Engineer: The target is a CRISPR-associated protein from Pseudomonadota, possibly just one domain of it. How does the starting minibinder sit on it?

Target: MSIYLVSRHQGAVDWMRHMGHHYDEHLTHLANYEALSAGDVVVGSLPINIVADLADHGVTYWHLSLYIPEQLRGVELSAEQLSKLDAKLEEYVVLRGNSNAL

Starting design: GSWTEYEVIVKPTENDDDNYPRVRLAIDDDTTFFIALSSDGTATAVSDDDDDAADKFEVTEPYERLAGGRVRIKFRIKS

Predicted starting complex, target first:
Amino acid sequence: MSIYLVSRHQGAVDWMRHMGHHYDEHLTHLANYEALSAGDVVVGSLPINIVADLADHGVTYWHLSLYIPEQLRGVELSAEQLSKLDAKLEEYVVLRGNSNAL
Amino acid sequence: GSWTEYEVIVKPTENDDDNYPRVRLAIDDDTTFFIALSSDGTATAVSDDDDDAADKFEVTEPYERLAGGRVRIKFRIKS
């Protein structure tokens, strides 16, 4: 079982360390689902279609909610700044509606 | 386009401006929907971008409360 942080944002990496959230490896993108095993965990801010794919592969997903105001977009933010902007982890389970019926 | 159906199970961790629970969903790299959860069982999609989100995202039935403070929300997204 491995825990992957998937994010292109250094602030997300810094925030995970700041909050003491453990992960084994940081990836800037999720290129190959076959490298993941059932029981692995992904933490990230991924589109819902990717999250549904992770569920199909038996991978647990924790959504990293980053709330960045428009005037701060493109600005590199510290972990402390992200905490003040209410960054959170939420466990999601996402399933496609038709995958179980067909 | 066509609609794809999803369901999400999640424990809400934030509230909207009226103190109702809400959930964030990322549809793609640039689009996030917020789903406000009313006490009467209604789930309502709201977006920072009022026009485009409403045309391609729809909550399809009342949300269901689950054990441990989790909710199940059923919705569809138009590609």

Analyst: Every structure and outcome here is computed, so any statement about binding is a prediction from a modelled interface, not a measurement. The binder's first strand runs along a target strand, with E5, E7 and I9 making backbone hydrogen bonds to target G97, L95 and V93. On its second strand, R24 and A26 bond through their backbones to target Y92 and I48. Binder Y6, F75 and I77 rest against target I48, while V8, V10 and L25 meet target Y92.

Engineer: The first candidate is E5D+V10I. E5 bonds to the backbone of target G97, and V10 touches target Y92.

Analyst: The calculation has no real preference, so the starting design remains the current lead. D5 keeps the backbone bond and lies against target G97 and N98, while I10 touches target E90 and Y92. These conservative swaps seem to preserve the strand pairing.

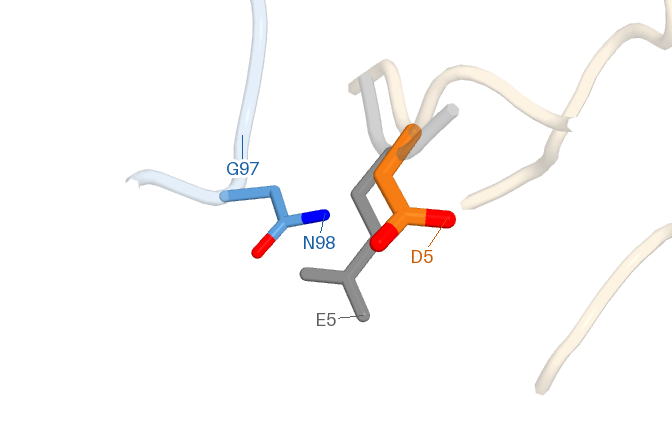
E5D beside target G97 and N98, with the old side chain gray, the new one orange and target residues blue. Dashes in these pictures mark polar contacts in a single prediction; some don't hold up in repeat predictions, and the text doesn't count them.

Engineer: What about L25M+D28M+F75N? L25 leans on target Y92, D28 grazes target P47, and F75 covers target I48.

Analyst: It is strongly disfavored, and no reliable bound arrangement emerges. A small polar asparagine is probably a poor partner for the hydrophobic target I48, though the methionines may also contribute.

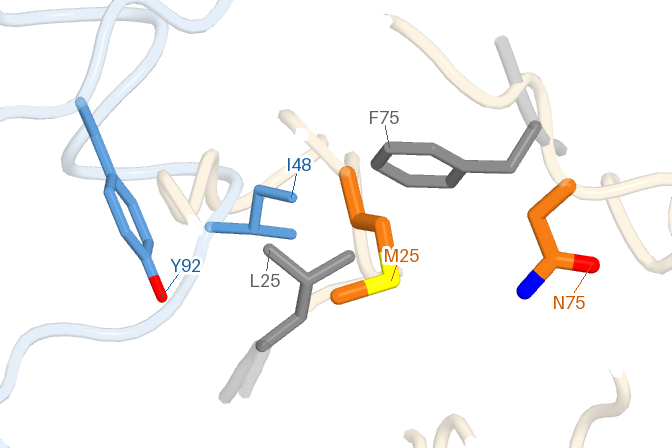
L25M and F75N laid onto the earlier design's pose, with target I48 and Y92.

Engineer: And E5D+A26N? The old residues make backbone bonds to target G97 and I48, respectively.

Analyst: The calculation favors this pair, which becomes the current lead. Both bonds persist, binder V23 now touches target Y92, and the backbone of R24 bonds to target H63. The second strand may sit more closely, but neither edit is tested alone.

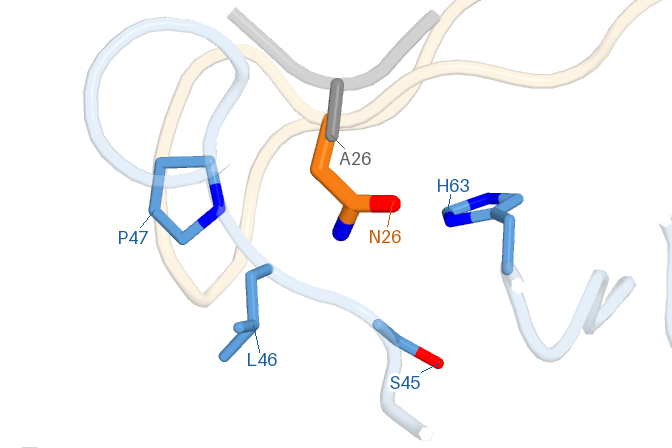
A26N with target S45, L46, P47 and H63.

Engineer: D29N changes a loop residue that forms a salt bridge with target R8. How does it fare?

Analyst: It comes out about level and is not kept. N29 only brushes target R8 and P47. The salt bridge apparently adds little, perhaps because water competes for those charges.

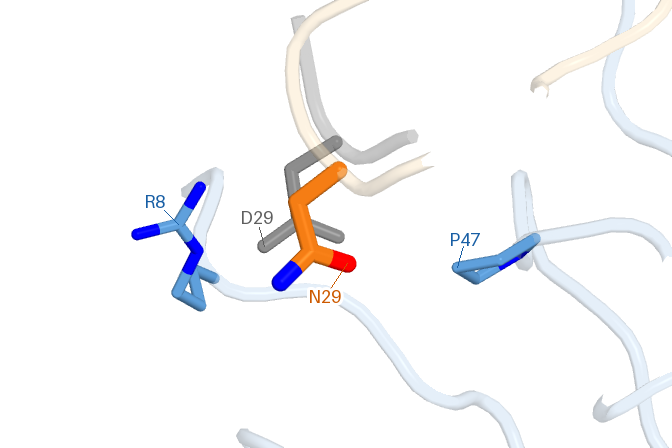
D29N near target R8 and P47.

Engineer: Next is V10T+V23I+G68D. V10 touches target E90 and Y92, V23 touches target Y92, and G68 has no lasting contact.

Analyst: The calculation is indifferent, and the current lead stays. T10 bonds to the backbone of target E91, both T10 and I23 touch target Y92, and D68 stays clear. Binder R24 gains target Y67 while L25 loses target I48, so gains and losses may cancel.

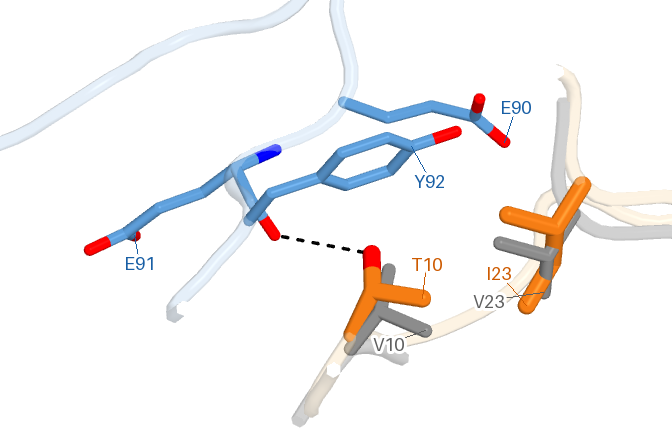
V10T and V23I with target E90, E91 and Y92.

Engineer: What does F75Y do, where the phenylalanine rests on target I48?

Analyst: This single edit is heavily disfavored, leaving no dependable pose. Tyrosine adds only a hydroxyl, which may be crowded or buried without a hydrogen-bond partner. Together with the F75N candidate, that suggests the site wants a nonpolar side chain.

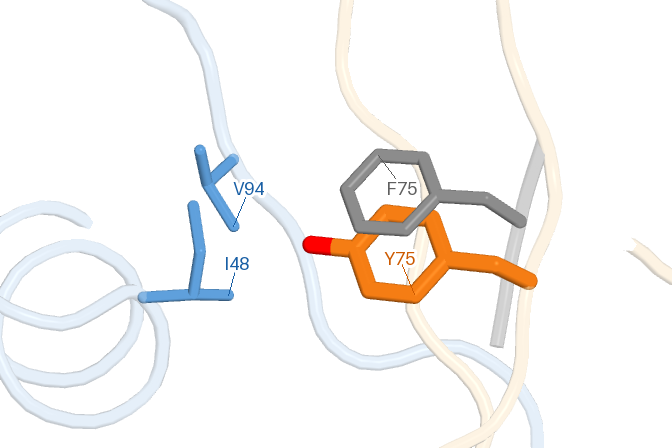
F75Y with target I48 and V94.

Engineer: Then Y6Q+I9Y. Y6 spans target I48, N49, A52 and R96, and I9 pairs with the backbone of target V93.

Analyst: The calculation disfavors it by a wide margin and cannot place the binder with confidence. Glutamine would give up a broad aromatic surface, and tyrosine at 9 might crowd the paired strands. Either could be responsible.

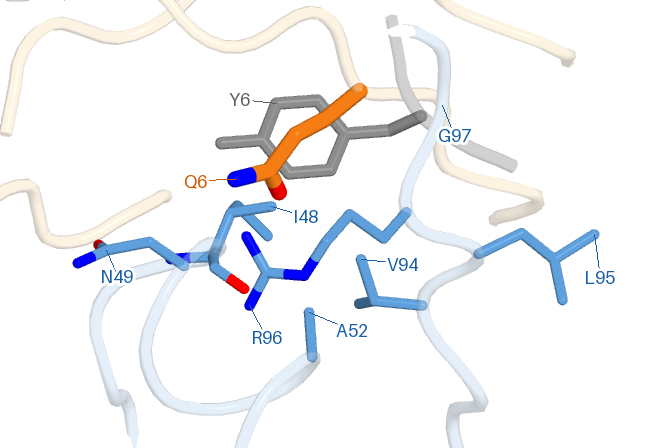
Y6Q with target I48, N49, A52 and V94 through G97.

Engineer: How about Y6F+V23N+D29N? Y6 covers that same patch, V23 touches target Y92, and D29 pairs with target R8.

Analyst: This candidate is disfavored. F6 keeps the tyrosine's contacts, N23 hydrogen-bonds to target E90 and Y92, and N29 loses the salt bridge. Binder T13 also loses a backbone bond to target E90, and D49 nears the like-charged target E70. Since D29N alone is neutral, the likelier cost is a polar residue at 23 or the missing hydroxyl at 6.

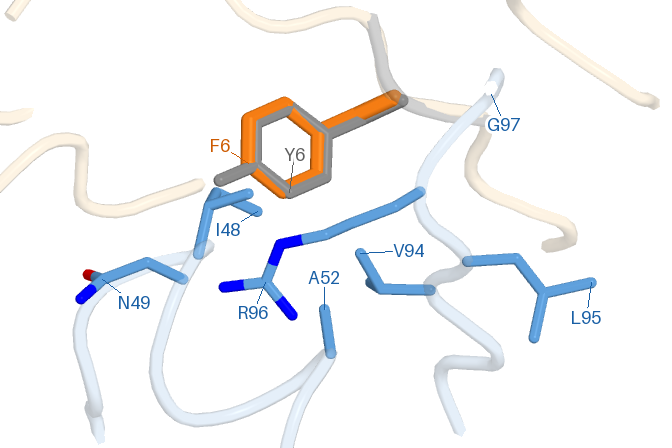
Y6F with target I48, N49, A52 and V94 through G97.

Engineer: Consider R24D+D29Y. R24 touches target S65 and bonds through its backbone to target H63 and Y92, while D29 has its salt bridge.

Analyst: Favored by the calculation, both edits enter the current lead. D24 retains the bond to target Y92. Y29 lies against target R8, H29, P47 and I50 and bonds to the backbone of target L30. That broad ring contact plausibly outweighs the lost salt bridge and binder T13's lost bonds to target E90, although D24 may share the credit.

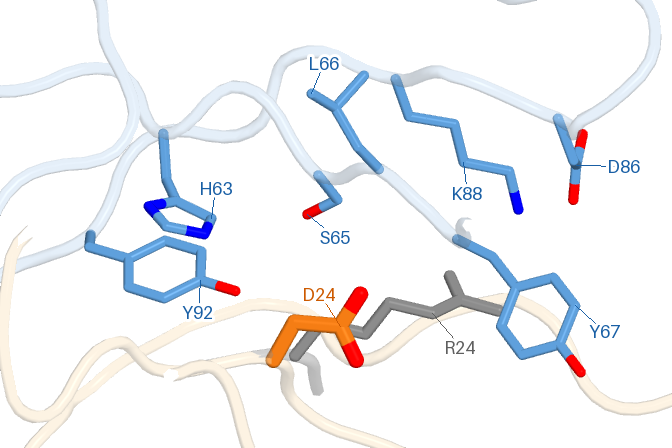
R24D with target H63, S65, L66, Y67, D86, K88 and Y92.

Engineer: What happens with I9P+I27M? I9 bonds to the backbone of target V93, and I27 skims target P47 and N49.

Analyst: The pair is sharply disfavored, with no trustworthy pose. Proline lacks a backbone amide hydrogen and fits poorly within a strand, so it probably disrupts the pairing. A role for M27 cannot be excluded.

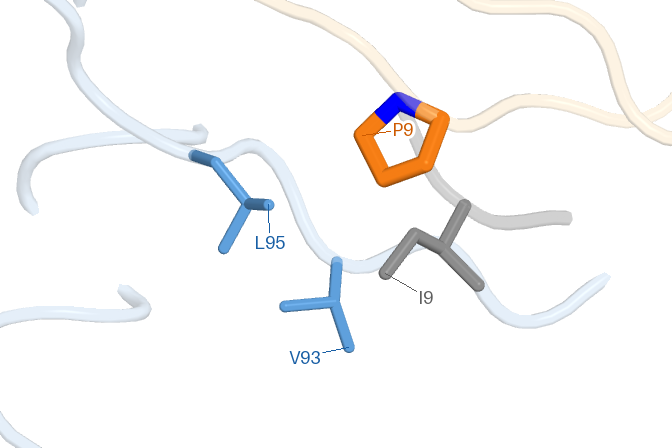
I9P with target V93 and L95.

Engineer: Now E14D+D24E+I27V. E14 grazes target K88, D24 has its backbone bond to target Y92, and I27 skims target P47 and N49.

Analyst: The calculation sees little difference, so none is kept. E24 adds hydrogen bonds to target H63 and S65, D14 has no lasting contact, and V27 stays marginal. The new bonds may merely replace bonds to water.

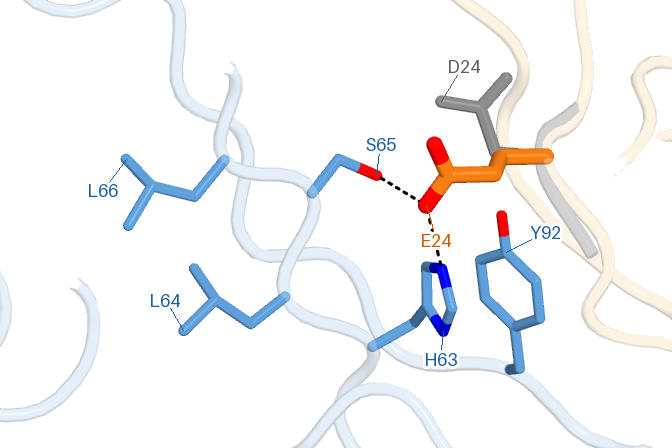
D24E with target H63, L64, S65, L66 and Y92.

Engineer: And E14Y+D28E, where the old residues just reach target K88 and P47, respectively?

Analyst: It is neither favored nor disfavored, and the current lead holds. The replacements make the same faint contacts, which suggests both positions are too peripheral to matter much.

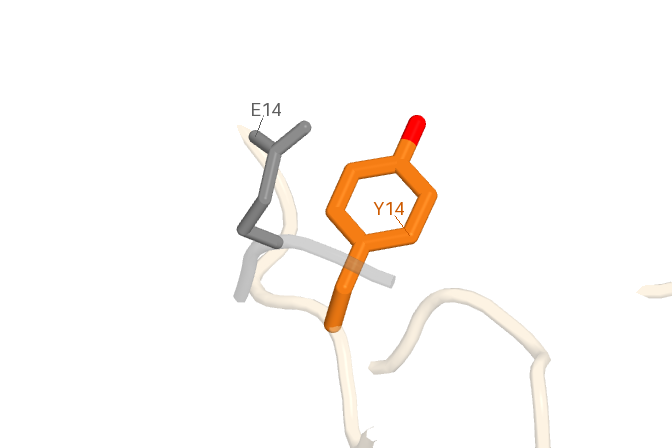
E14Y, with no target residue close enough to draw.

Engineer: Take V10T+K11R+T32R. V10 touches target Y92, K11 touches target E90, and T32 has no steady partner.

Analyst: This set is favored by the calculation and becomes the current lead. T10 keeps target Y92 and bonds to the backbone of target E91, R11 lies against target E90, and R32 reaches target Y67. V10T also appears in an earlier neutral candidate, so the arginines may matter, but no edit is isolated.

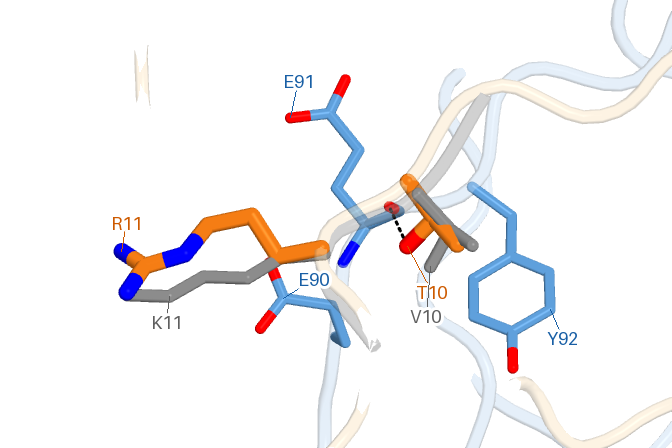
V10T and K11R with target E90, E91 and Y92.

Engineer: What of E7D+L25A+Y29L? E7 bonds to and rests on target L95, L25 bridges target I48 and Y92, and Y29 spreads over target R8, H29, P47 and I50.

Analyst: The calculation disfavors it. D7 keeps only the backbone bond, A25 hardly reaches target I48, and L29 retains just target P47. Each side chain shrinks, so lost packing is the likely cause.

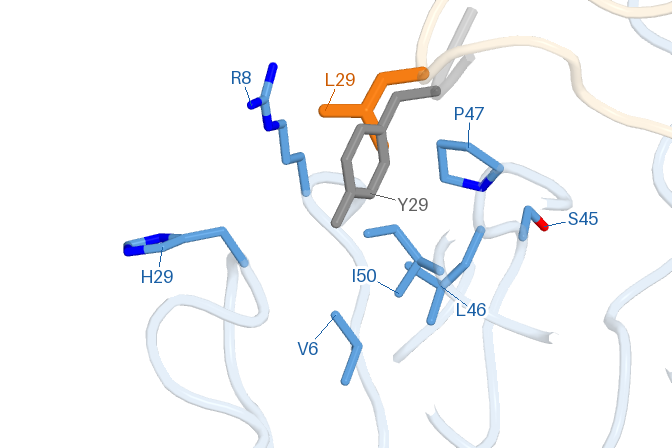
Y29L with target V6, R8, H29, S45, L46, P47 and I50.

Engineer: Next comes D5T+N26Y. D5 and N26 make backbone bonds to target G97 and I48, and N26 also touches target S45.

Analyst: The result is essentially a tie, so the current lead is unchanged. Both backbone bonds survive and Y26 reaches target H63, but binder Y29 loses its contacts with target H29 and L30. These positions seem to work largely through their backbones.

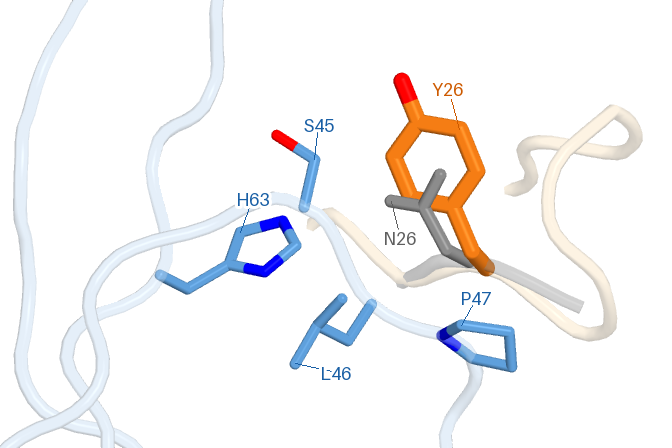
N26Y with target S45, L46, P47 and H63.

Engineer: How does I27L do, given that I27 only brushes target P47?

Analyst: It makes no appreciable difference to the calculation and is dropped. L27 is just as marginal, though binder F33 now touches target I48. Swapping similar hydrophobic residues here seems to be tolerated.

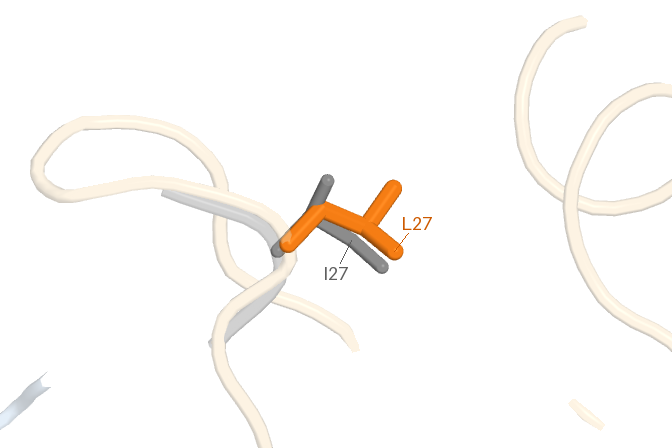
I27L, with no target residue near enough to show.

Engineer: And R11E+L25Q? R11 lies against target E90, and L25 against target I48 and Y92.

Analyst: It is strongly disfavored by the calculation. E11 scarcely touches target E90, as expected for like charges. Q25 keeps both neighbors but puts a polar amide against hydrophobic surface. Either mismatch could explain the drop.

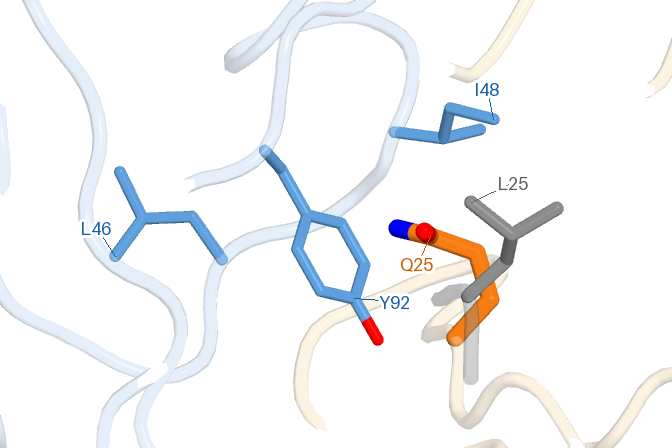
L25Q with target L46, I48 and Y92.

Engineer: What about E7R? E7 pairs with the backbone of target L95 and rests on that residue.

Analyst: The calculation favors it, and it joins the current lead. R7 keeps those contacts and hydrogen-bonds to the backbones of target R96, G97, S99 and A101. Binder I9 also gains target L102, and R72 bonds to target N100. Arginine's long, donor-rich side chain probably gathers backbone carbonyls of the target's tail, which glutamate and aspartate cannot do.

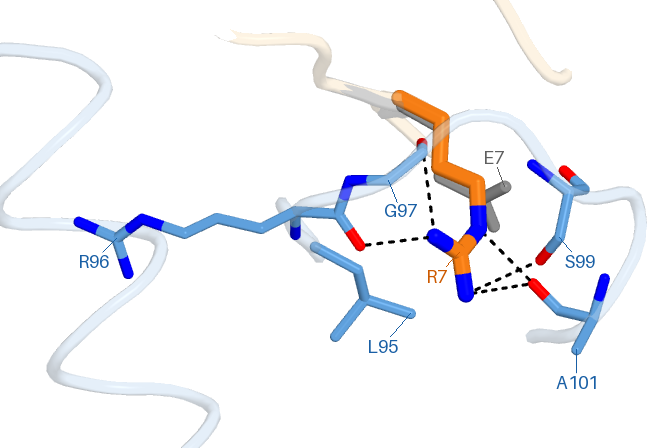
E7R with target L95, R96, G97, S99 and A101.

Engineer: Then V8E+E61Y. V8 sits against target Y92 and V94, and E61 grazes target N98.

Analyst: This candidate is heavily disfavored, and no convincing pose forms. Burying a charge in that hydrophobic contact is the probable cause, though Y61 is not tested separately.

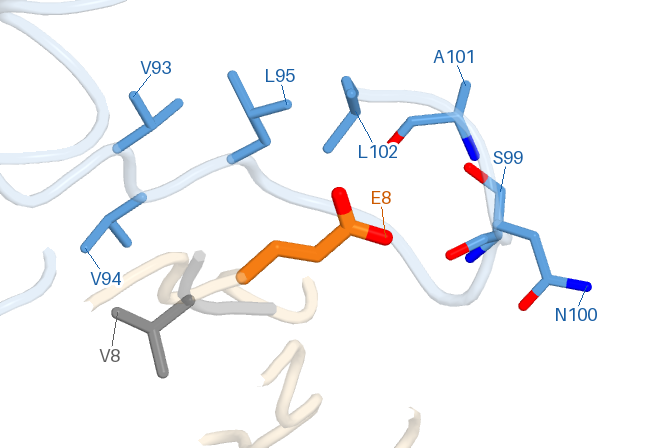
V8E laid onto the earlier design's pose, with target V93 through L95 and S99 through L102.

Engineer: Which design is best overall?

Analyst: The current lead, carrying E5D+E7R+V10T+K11R+R24D+A26N+D29Y+T32R. The calculation favors it far above the start, and its predicted interface is confident.

Final design: GSWTDYRVITRPTENDDDNYPRVDLNIDYDTRFFIALSSDGTATAVSDDDDDAADKFEVTEPYERLAGGRVRIKFRIKS

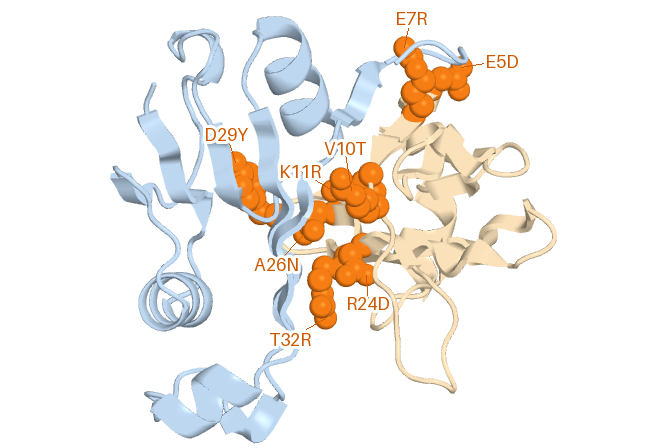
The final complex, with the target pale blue, the binder pale orange and side chains that differ from the start as orange spheres.

Engineer: So what does this target want from a binder?

Analyst: The predictions favor backbone pairing from binder positions 5, 7 and 9 to target G97, L95 and V93, and from 24 and 26 to target Y92 and I48. They favor hydrophobic cover for target I48, Y92 and V94, supplied by binder Y6, V8, V23, L25, F75 and I77.

Around that center, the clearest gain is arginine at 7, bonding to the target's tail. Tyrosine at 29 near target P47, threonine at 10 and arginines at 11 and 32 belong to favored combinations. Positions 14, 27 and 28 tolerate some changes without benefit.

The predictions argue against even an added hydroxyl at 75. Less directly, because the edits come in groups, they argue against polar residues at 8, 23 and 25, losing the ring at 6 or 29, proline at 9, and a negative charge facing target E90.